# A nanobody against an Ilumatobacter ABM domain

The target, an ABM domain-containing protein from Ilumatobacter: MTLMLAHEDYVQRGRRNYGQIMLIVAGSIITESGGREPFFNAVQPMVSATREEPGCHEYAFTPDPTDDNRVLLYELWEDQAALDRHFSSAHMADWQEKRKCLAIARASIKKYTISSVADLG

The starting nanobody, 124 residues long: QVQLVESVGGLVQPGDSLRLSCAASGPTFNSYSMAWFRQVPGKEREFVSHIFPSGVTDYADSVEGRFTISRDSAKRTVYLQMNTLAPEDTAAYYCAAGEGQYFGPDEEDEYDSWGQGTLVTVSS

Predicted starting complex, target first:
């Protein structure tokens, strides 16, 4: 059936964009005692510039309310290409230079490939 | 995983220069931080130099001012230019790659791909 084949092909093309492989970058950064406020002051220009990047959906560094030395990180990226452009950006370079003078003890930051999303609120 | 292959090292005299290269194969070279570590037999591997995809570099104190790391994205290669070599620079040099962008480049566990190592000998 010629019409059926054309219809089926059209329907499959319309359904090809179901999934979008987005990425979460999340984790924590531990500062030495007294290091968290200088960290937040230093990171602000990078946060502001990153939020304007194409493909950046979320970008946040926030204090852990129960640990004065802990910073929580949450990022949501369109795809790996967007994240790669971010890593090569001038504002990321500026941050990487500034980090040399910050009292950062360690970080545990991971990239997660999103397999599914459900709306909880 | 990125596959990394270092250039052949060498035997040189104190004060000489030598340039190492490390060719990377596999996906996503542009997303990797690249580094050089070195190891004297019987000692722990130590950090030498690191470069982010952004081009920002880090150096161990013992080599800063003498060594220069660089990268060429078109050739998928990272380089270590070693000037004013001294006998204490004698070691096996390893190229490493990882996706880390946020914290200290001297942490070996931030790198998930490693070359086989190449020997640099500076005569005494």
């Amino acid at each position: 059936m010629t019409l059926m084949l054309a219809h089926e092909d059209y329907v499959q093309r319309g359904r090809r964009n179901y999934g979008q492989i987005m990425l979460i970058v999340a984790g924590s950064i531990i500062t030495e005692s007294g290091g968290r406020e200088p960290f937040f002051n230093a990171v602000q220009p990078m946060v502001s510039a990153t939020r304007e990047e194409p493909g950046c959906h979320e970008y946040a560094f926030t204090p852990d309310p129960t640990d004065d030395n802990r910073v929580l990180l949450y990022e949501l990226w369109e795809d790996q290409a967007a994240l790669d452009r971010h890593f090569s950006s001038a504002h990321m370079a500026d941050w990487q230079e500034k980090r040399k003078c910050l009292a950062i003890a360690r970080a545990s930051i991971k990239k997660y490939t999103i397999s599914s999303v459900a709306d909880l609120g | 995983q990125v596959q990394l292959v270092e250039s052949v090292g060498g035997l040189v005299q104190p004060g000489d220069s030598l340039r190492l290269s490390c060719a990377a194969s596999g996906p996503t070279f542009n997303s990797y931080s690249m580094a050089w570590f070195r190891q004297v037999p019987g000692k722990e591997r130590e950090f030498v130099s690191h470069i982010f995809p952004s081009g920002v570099t880090d150096y161990a104190d013992s080599v800063e001012g003498r060594f220069t790391i660089s990268r060429d994205s078109a050739k998928r290669t990272v380089y270590l230019q070693m000037n004013t070599l001294a006998p204490e620079d004698t070691a096996a040099y390893y190229c490493a790659a990882g996706e880390g962008q946020y914290f200290g480049p001297d942490e070996e566990d931030e790198y998930d791909s490693w070359g086989q190592g190449t020997l640099v000998t500076v005569s005494s």

The site combined a helical face of the target, including Phe87, Ala93, Gln96 and Arg99, with strands carrying Arg106, Ile109 and Lys111. The nanobody's CDR2 loop lay against the helical face, while CDR3 reached both regions. Residues are numbered sequentially along each chain, without an antibody numbering scheme.

Every structure and binding outcome here was predicted by computer, and none was measured. Each step modified the best design so far and was judged against it.

## CDR2 and the CDR3 aromatics

Step 1, Phe52→Tyr/Tyr102→Ile, was predicted to be strongly unfavorable for binding. The binder's Phe52 had rested against target Gln96 and Arg99. Its Tyr102 had nestled among target Leu73, Phe87, Met92 and Ile109, with a hydrogen bond to Glu75. The variant could not be placed reliably on the target, and the loss could not be assigned to either substitution.

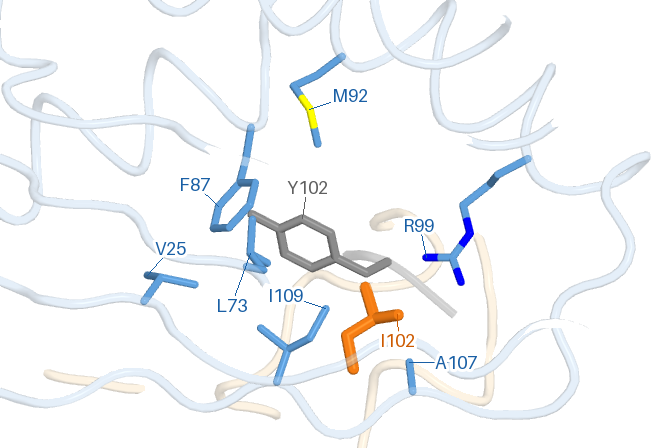
Tyr102→Ile near target Leu73, Phe87, Met92 and Ile109, with the old side chain gray, the new one orange and target residues blue. Dashes in these pictures mark polar contacts in a single prediction; the discussion ignores those that don't recur across predictions.

Step 2, Ser54→Ile, gave a much worse predicted binder. The serine in CDR2 had touched target Ala93 and hydrogen-bonded to Gln96. Isoleucine touched Ser88 and Ala93, but its side chain cannot form hydrogen bonds. Trading a polar contact for greasy bulk seems to have suited this spot poorly.

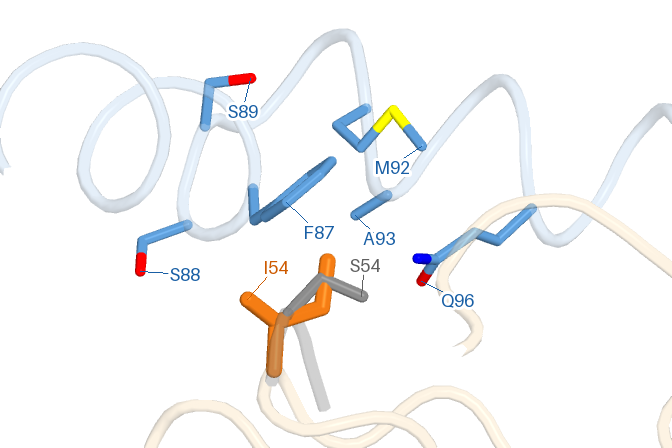
Ser54→Ile beside target Ser88, Ala93 and Gln96.

In step 3, the Tyr102→Gly/Phe103→Arg variant showed far poorer predicted binding. The binder's Phe103 had lain against target Ile104, Arg106 and Ala107. Replacing both neighboring rings, one with no side chain and one with a charged one, left no dependable model of the complex. Lost hydrophobic packing is a plausible cause.

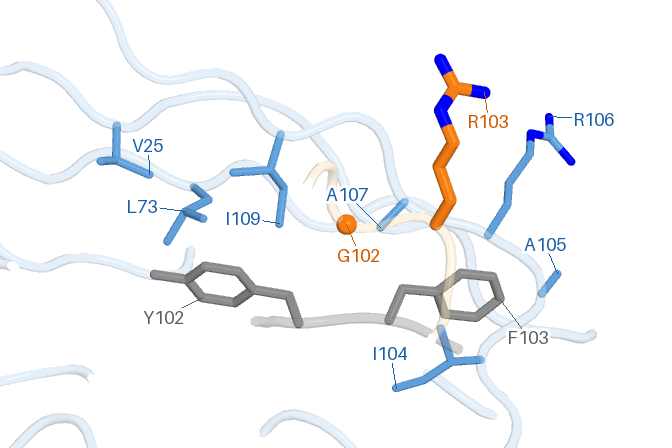
Tyr102→Gly/Phe103→Arg laid onto the earlier design's pose, near target Leu73, Ile104, Arg106 and Ile109.

Step 4 tested Tyr102→Ile alone, and the prediction was strongly unfavorable. The binding position again became uncertain, so this substitution was enough to produce a loss like that of step 1. In the starting loop, isoleucine apparently could not replace tyrosine's broad ring and its bond to target Glu75.

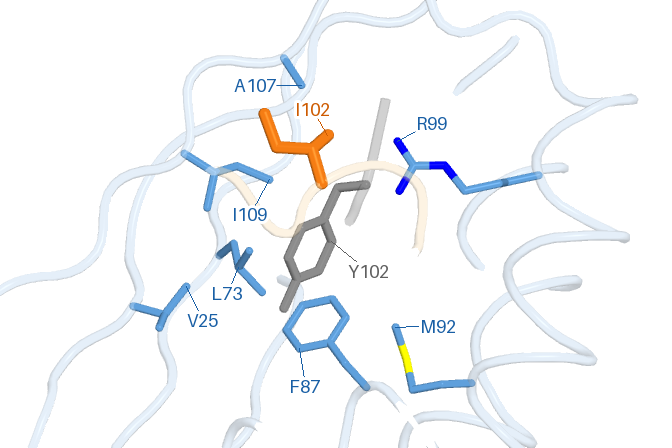
Tyr102→Ile among target Leu73, Phe87, Met92 and Ile109.

## Along the Gln96 helix

Step 5, Val56→Asn, made a worse binder in the model. The valine had sat against target Ala93, Gln96 and Glu97. Asparagine added hydrogen bonds to Glu97 and the Ala93 backbone, but other contacts shifted: the binder's Phe52 left target Arg99, and Asp58 lost its salt bridge to the same arginine. Polar groups must give up water to pair, so the new bonds may have been worth less than valine's simple packing.

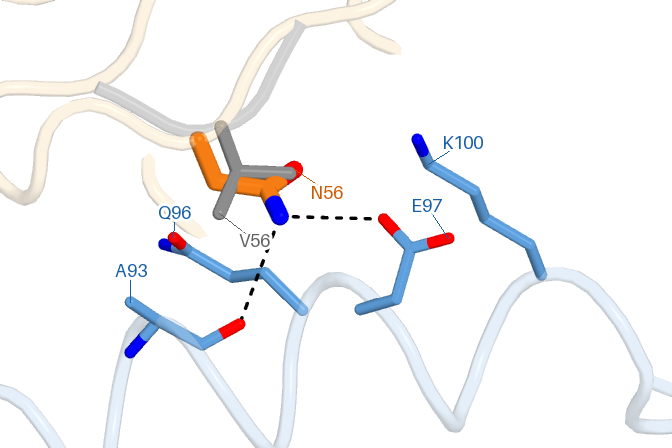
Val56→Asn against target Ala93, Gln96, Glu97 and Lys100.

The Gln101→Lys/Tyr102→Phe variant of step 6 showed much weaker predicted binding. The binder's Gln101 had touched target Phe87 and bonded to Gln96 through its backbone. No reliable complex emerged. Lysine may have been repelled by target Arg99, and phenylalanine lacks the hydroxyl that could bond to Glu75, but the two effects were not separated.

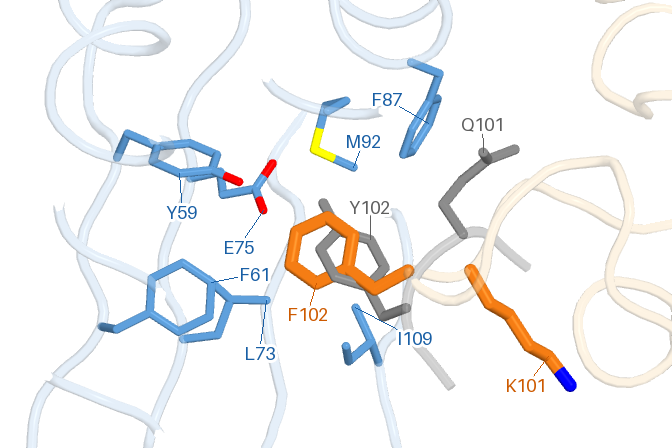
Gln101→Lys/Tyr102→Phe near target Leu73, Glu75, Phe87 and Met92.

Step 7, Gln101→Asp, was predicted to be favorable and became the best design so far. Aspartate kept the contact with target Phe87, hydrogen-bonded to Gln96 and formed a salt bridge with Arg99. That charge pairing probably drove the gain.

The surroundings rearranged too. Target Arg99 parted from the binder's Phe52 and Asp58, and instead met Phe103 and the backbone of Tyr102. The tyrosine lost its bond to target Glu75.

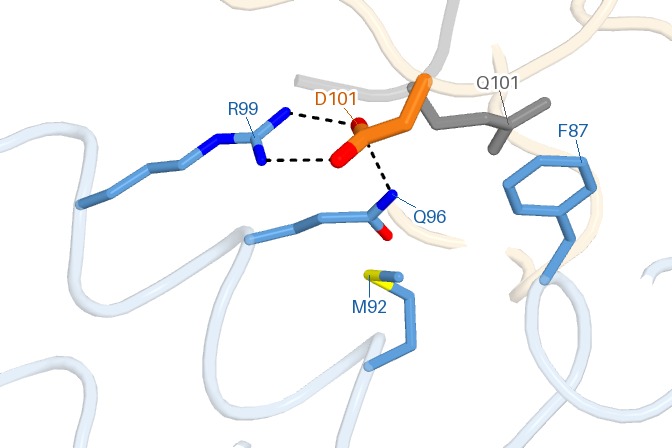
Gln101→Asp with target Phe87, Met92, Gln96 and Arg99.

## CDR3 beside the strands

Step 8, Tyr102→Pro/Gly104→Leu, gave a better predicted binder and was carried forward along with Asp101. By now the binder's Tyr102 held the target only through a backbone hydrogen bond to Arg99, which proline preserved. Leucine leaned on target Arg106, where glycine had made no lasting contact. The binder's Ser31 also reached target Phe87, and Asp101 reached Met92.

Proline may have stiffened the loop while leucine added packing, though neither was tested alone. Compared with step 4, this suggests that the tyrosine became dispensable once Asp101 had reorganized the contacts.

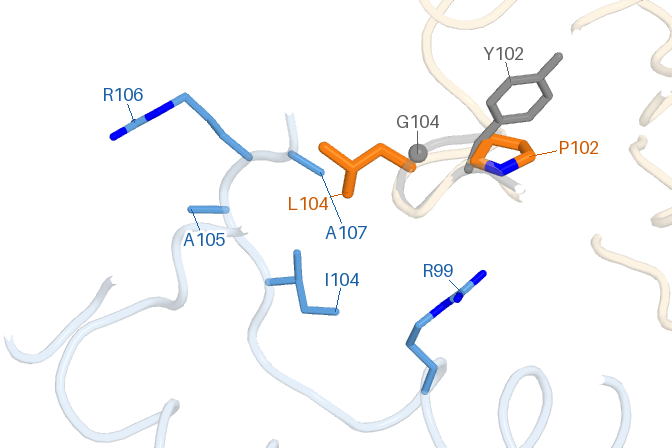
Tyr102→Pro/Gly104→Leu near target Arg99, Ile104 and Arg106.

## The rim near Lys100 and Asp84

In step 9, the Asp58→Asn variant showed essentially unchanged predicted binding and was not kept. Having lost its salt bridge in step 7, the binder's Asp58 only grazed target Lys100, and neutral asparagine did the same.

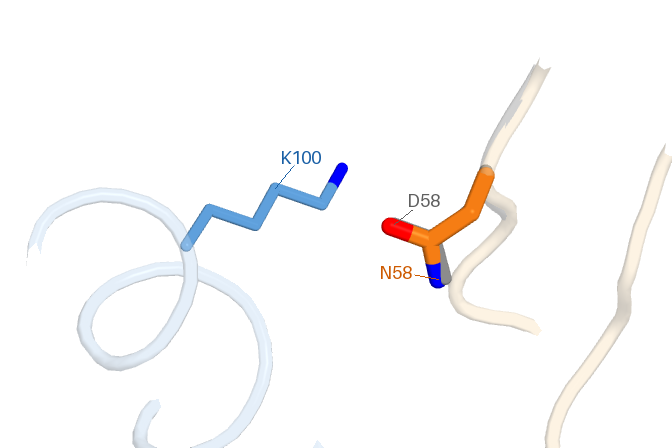
Asp58→Asn near target Lys100.

Step 10, Asp58→Lys, likewise had no appreciable effect on predicted binding. Lysine made no lasting contact with the target. Negative, neutral and positive side chains all fared alike, suggesting that this position now contributed little.

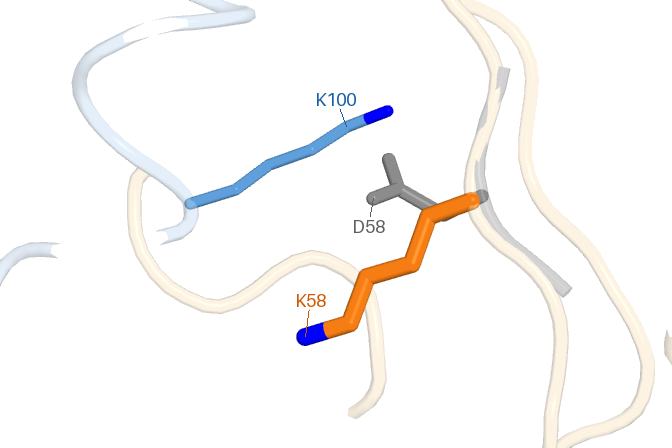
Asp58→Lys near target Lys100.

Step 11, Asn30→Ser, brought no real change in modelled binding. Both side chains at this CDR1 position merely brushed target Asp84 and Ser88, so there was probably little to gain or lose. Asn30 stayed.

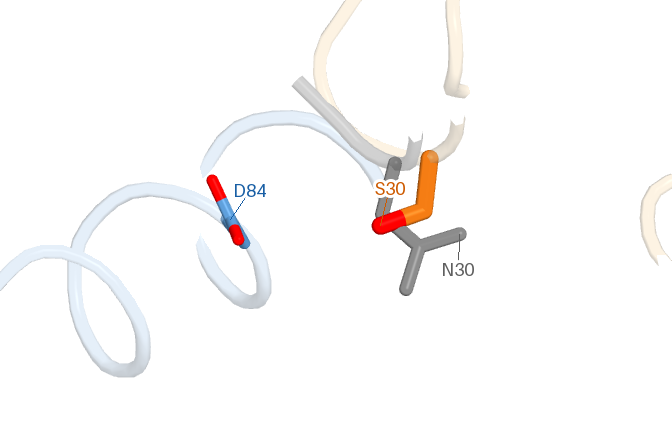
Asn30→Ser near target Asp84.

## Around Phe87

The Ser54→Val variant of step 12 showed poorer predicted binding. In the best design so far, the serine hydrogen-bonded to target Gln96, and its backbone bonded to that of Phe87. Valine still touched Ser88 and Ala93 but lost both bonds. The binder's Ser31 also left Phe87, and its Glu99 came close to the like-charged target Asp84. Together with step 2, this suggests that a branched, nonpolar side chain cannot do serine's job here.

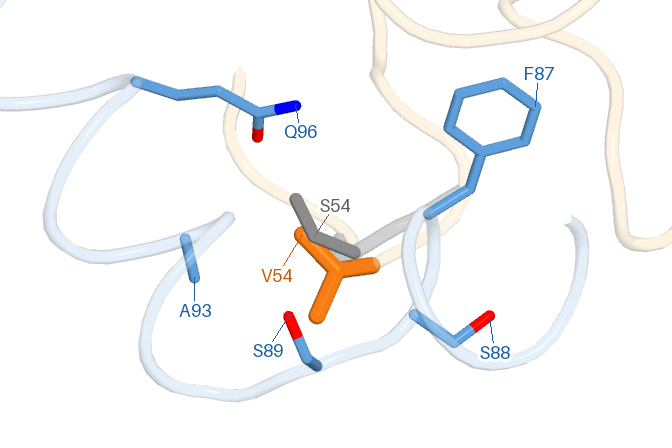
Ser54→Val beside target Phe87, Ser88, Ala93 and Gln96.

Step 13, Gly100→Trp/Pro102→Arg, was computed to be strongly unfavorable. Tryptophan, like glycine, only skimmed target Phe87, and arginine kept the backbone bond to target Arg99. The binder's Ser31 lost its contact with Phe87, but that hardly explains so large a drop. Loop strain or charge repulsion may have contributed.

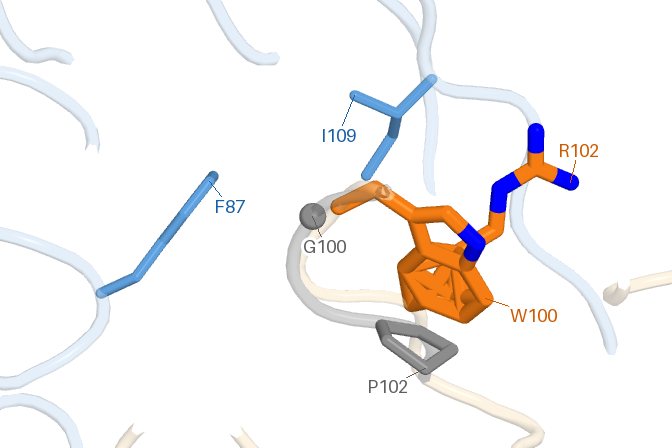
Gly100→Trp/Pro102→Arg near target Phe87 and Ile109.

## The hydrophobic patch and its border

Step 14, Leu104→Phe, left predicted binding about the same, so leucine stayed. The larger ring spread beyond target Arg106 to Ile104 and Ala105, while the binder's neighboring Phe103 lost touch with target Phe39. The gain and loss may have cancelled.

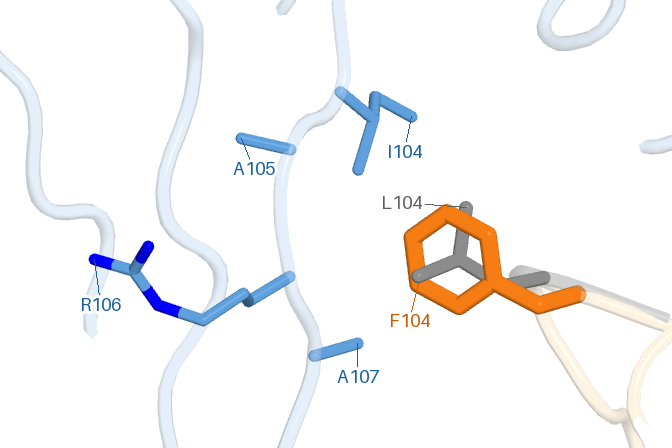
Leu104→Phe along target Ile104, Ala105 and Arg106.

In step 15, the Phe103→Tyr variant showed much the same predicted binding and was set aside. The binder's Phe103 sat among target Ile29, Phe39, Arg99, Ile104, Ala107 and Ile109. Tyrosine kept these contacts and added Trp95. The shared ring seems to be what mattered, with the hydroxyl tolerated but finding no hydrogen-bond partner on the target.

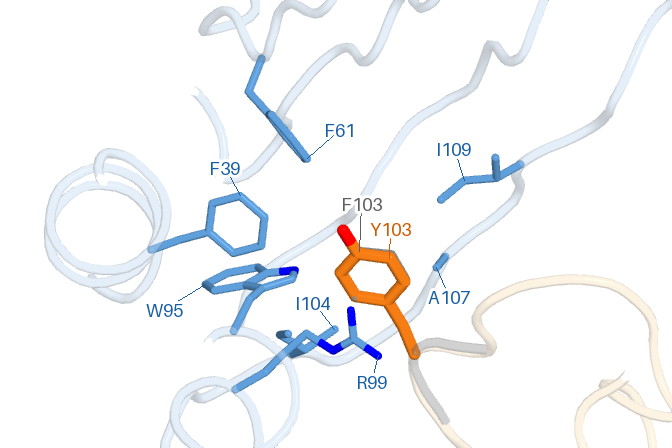
Phe103→Tyr among target Phe39, Trp95, Arg99, Ile104 and Ile109.

Step 16, Ser54→Asp/Phe103→Arg, gave a far worse predicted binder, with no trustworthy placement on the target. It put charges in place of both the hydrogen-bonding serine and the ring in the hydrophobic patch. Either could have been responsible, since neither was tried alone.

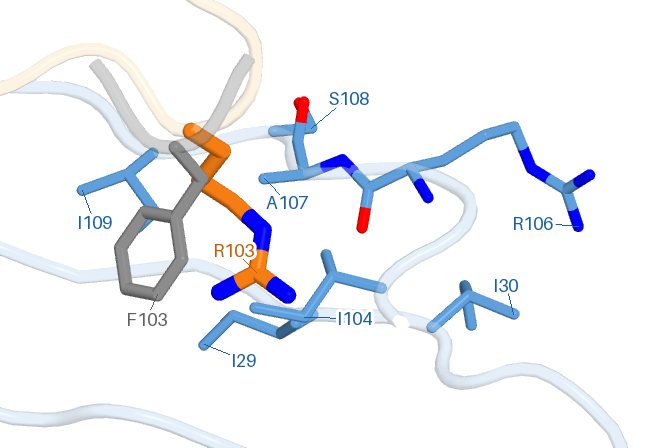
Phe103→Arg laid onto the earlier design's pose, near target Ile29, Ile104, Ala107 and Ile109.

## What this target wants

The best design overall came from step 8 and carried Gln101→Asp/Tyr102→Pro/Gly104→Leu. It was predicted to bind better than the starting nanobody, with a confidently modelled interface.

Its sequence: QVQLVESVGGLVQPGDSLRLSCAASGPTFNSYSMAWFRQVPGKEREFVSHIFPSGVTDYADSVEGRFTISRDSAKRTVYLQMNTLAPEDTAAYYCAAGEGDPFLPDEEDEYDSWGQGTLVTVSS

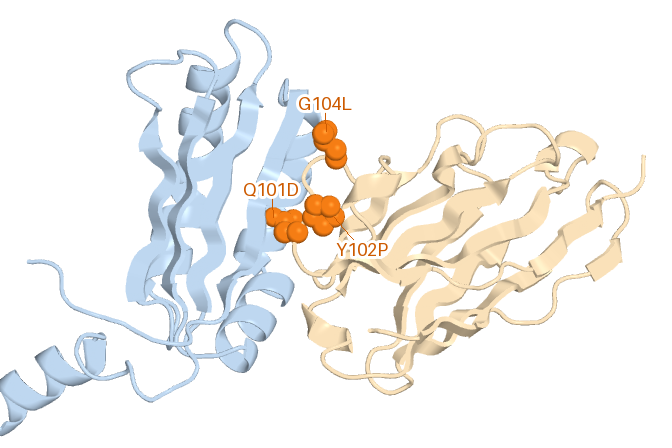
The final complex, with the target pale blue, the binder pale orange and the side chains that differ from the start as orange spheres.

In CDR3, the predictions favor aspartate at binder position 101, paired with target Arg99 and Gln96, and an aromatic ring at 103 in the patch around target Ile29, Phe39 and Ile109. With Asp101 present, they favor proline at 102 together with leucine or phenylalanine at 104, against target Arg106. The binder's Glu99 also formed a salt bridge with target Lys111, though it was never varied.

In CDR2, they favor a small, hydrogen-bonding serine at 54 and valine over asparagine at 56. Binder positions 30 and 58 tolerated the substitutions tried.

The predictions argue against branched hydrophobic residues at 54, and against isoleucine at 102 in the starting loop. Every variant with a new positive charge at 101, 102 or 103 also did far worse, though each carried a second substitution. Overall, they favor a binder that complements the charge of target Arg99, covers the hydrophobic patch beside it and preserves the hydrogen bonds around target Gln96.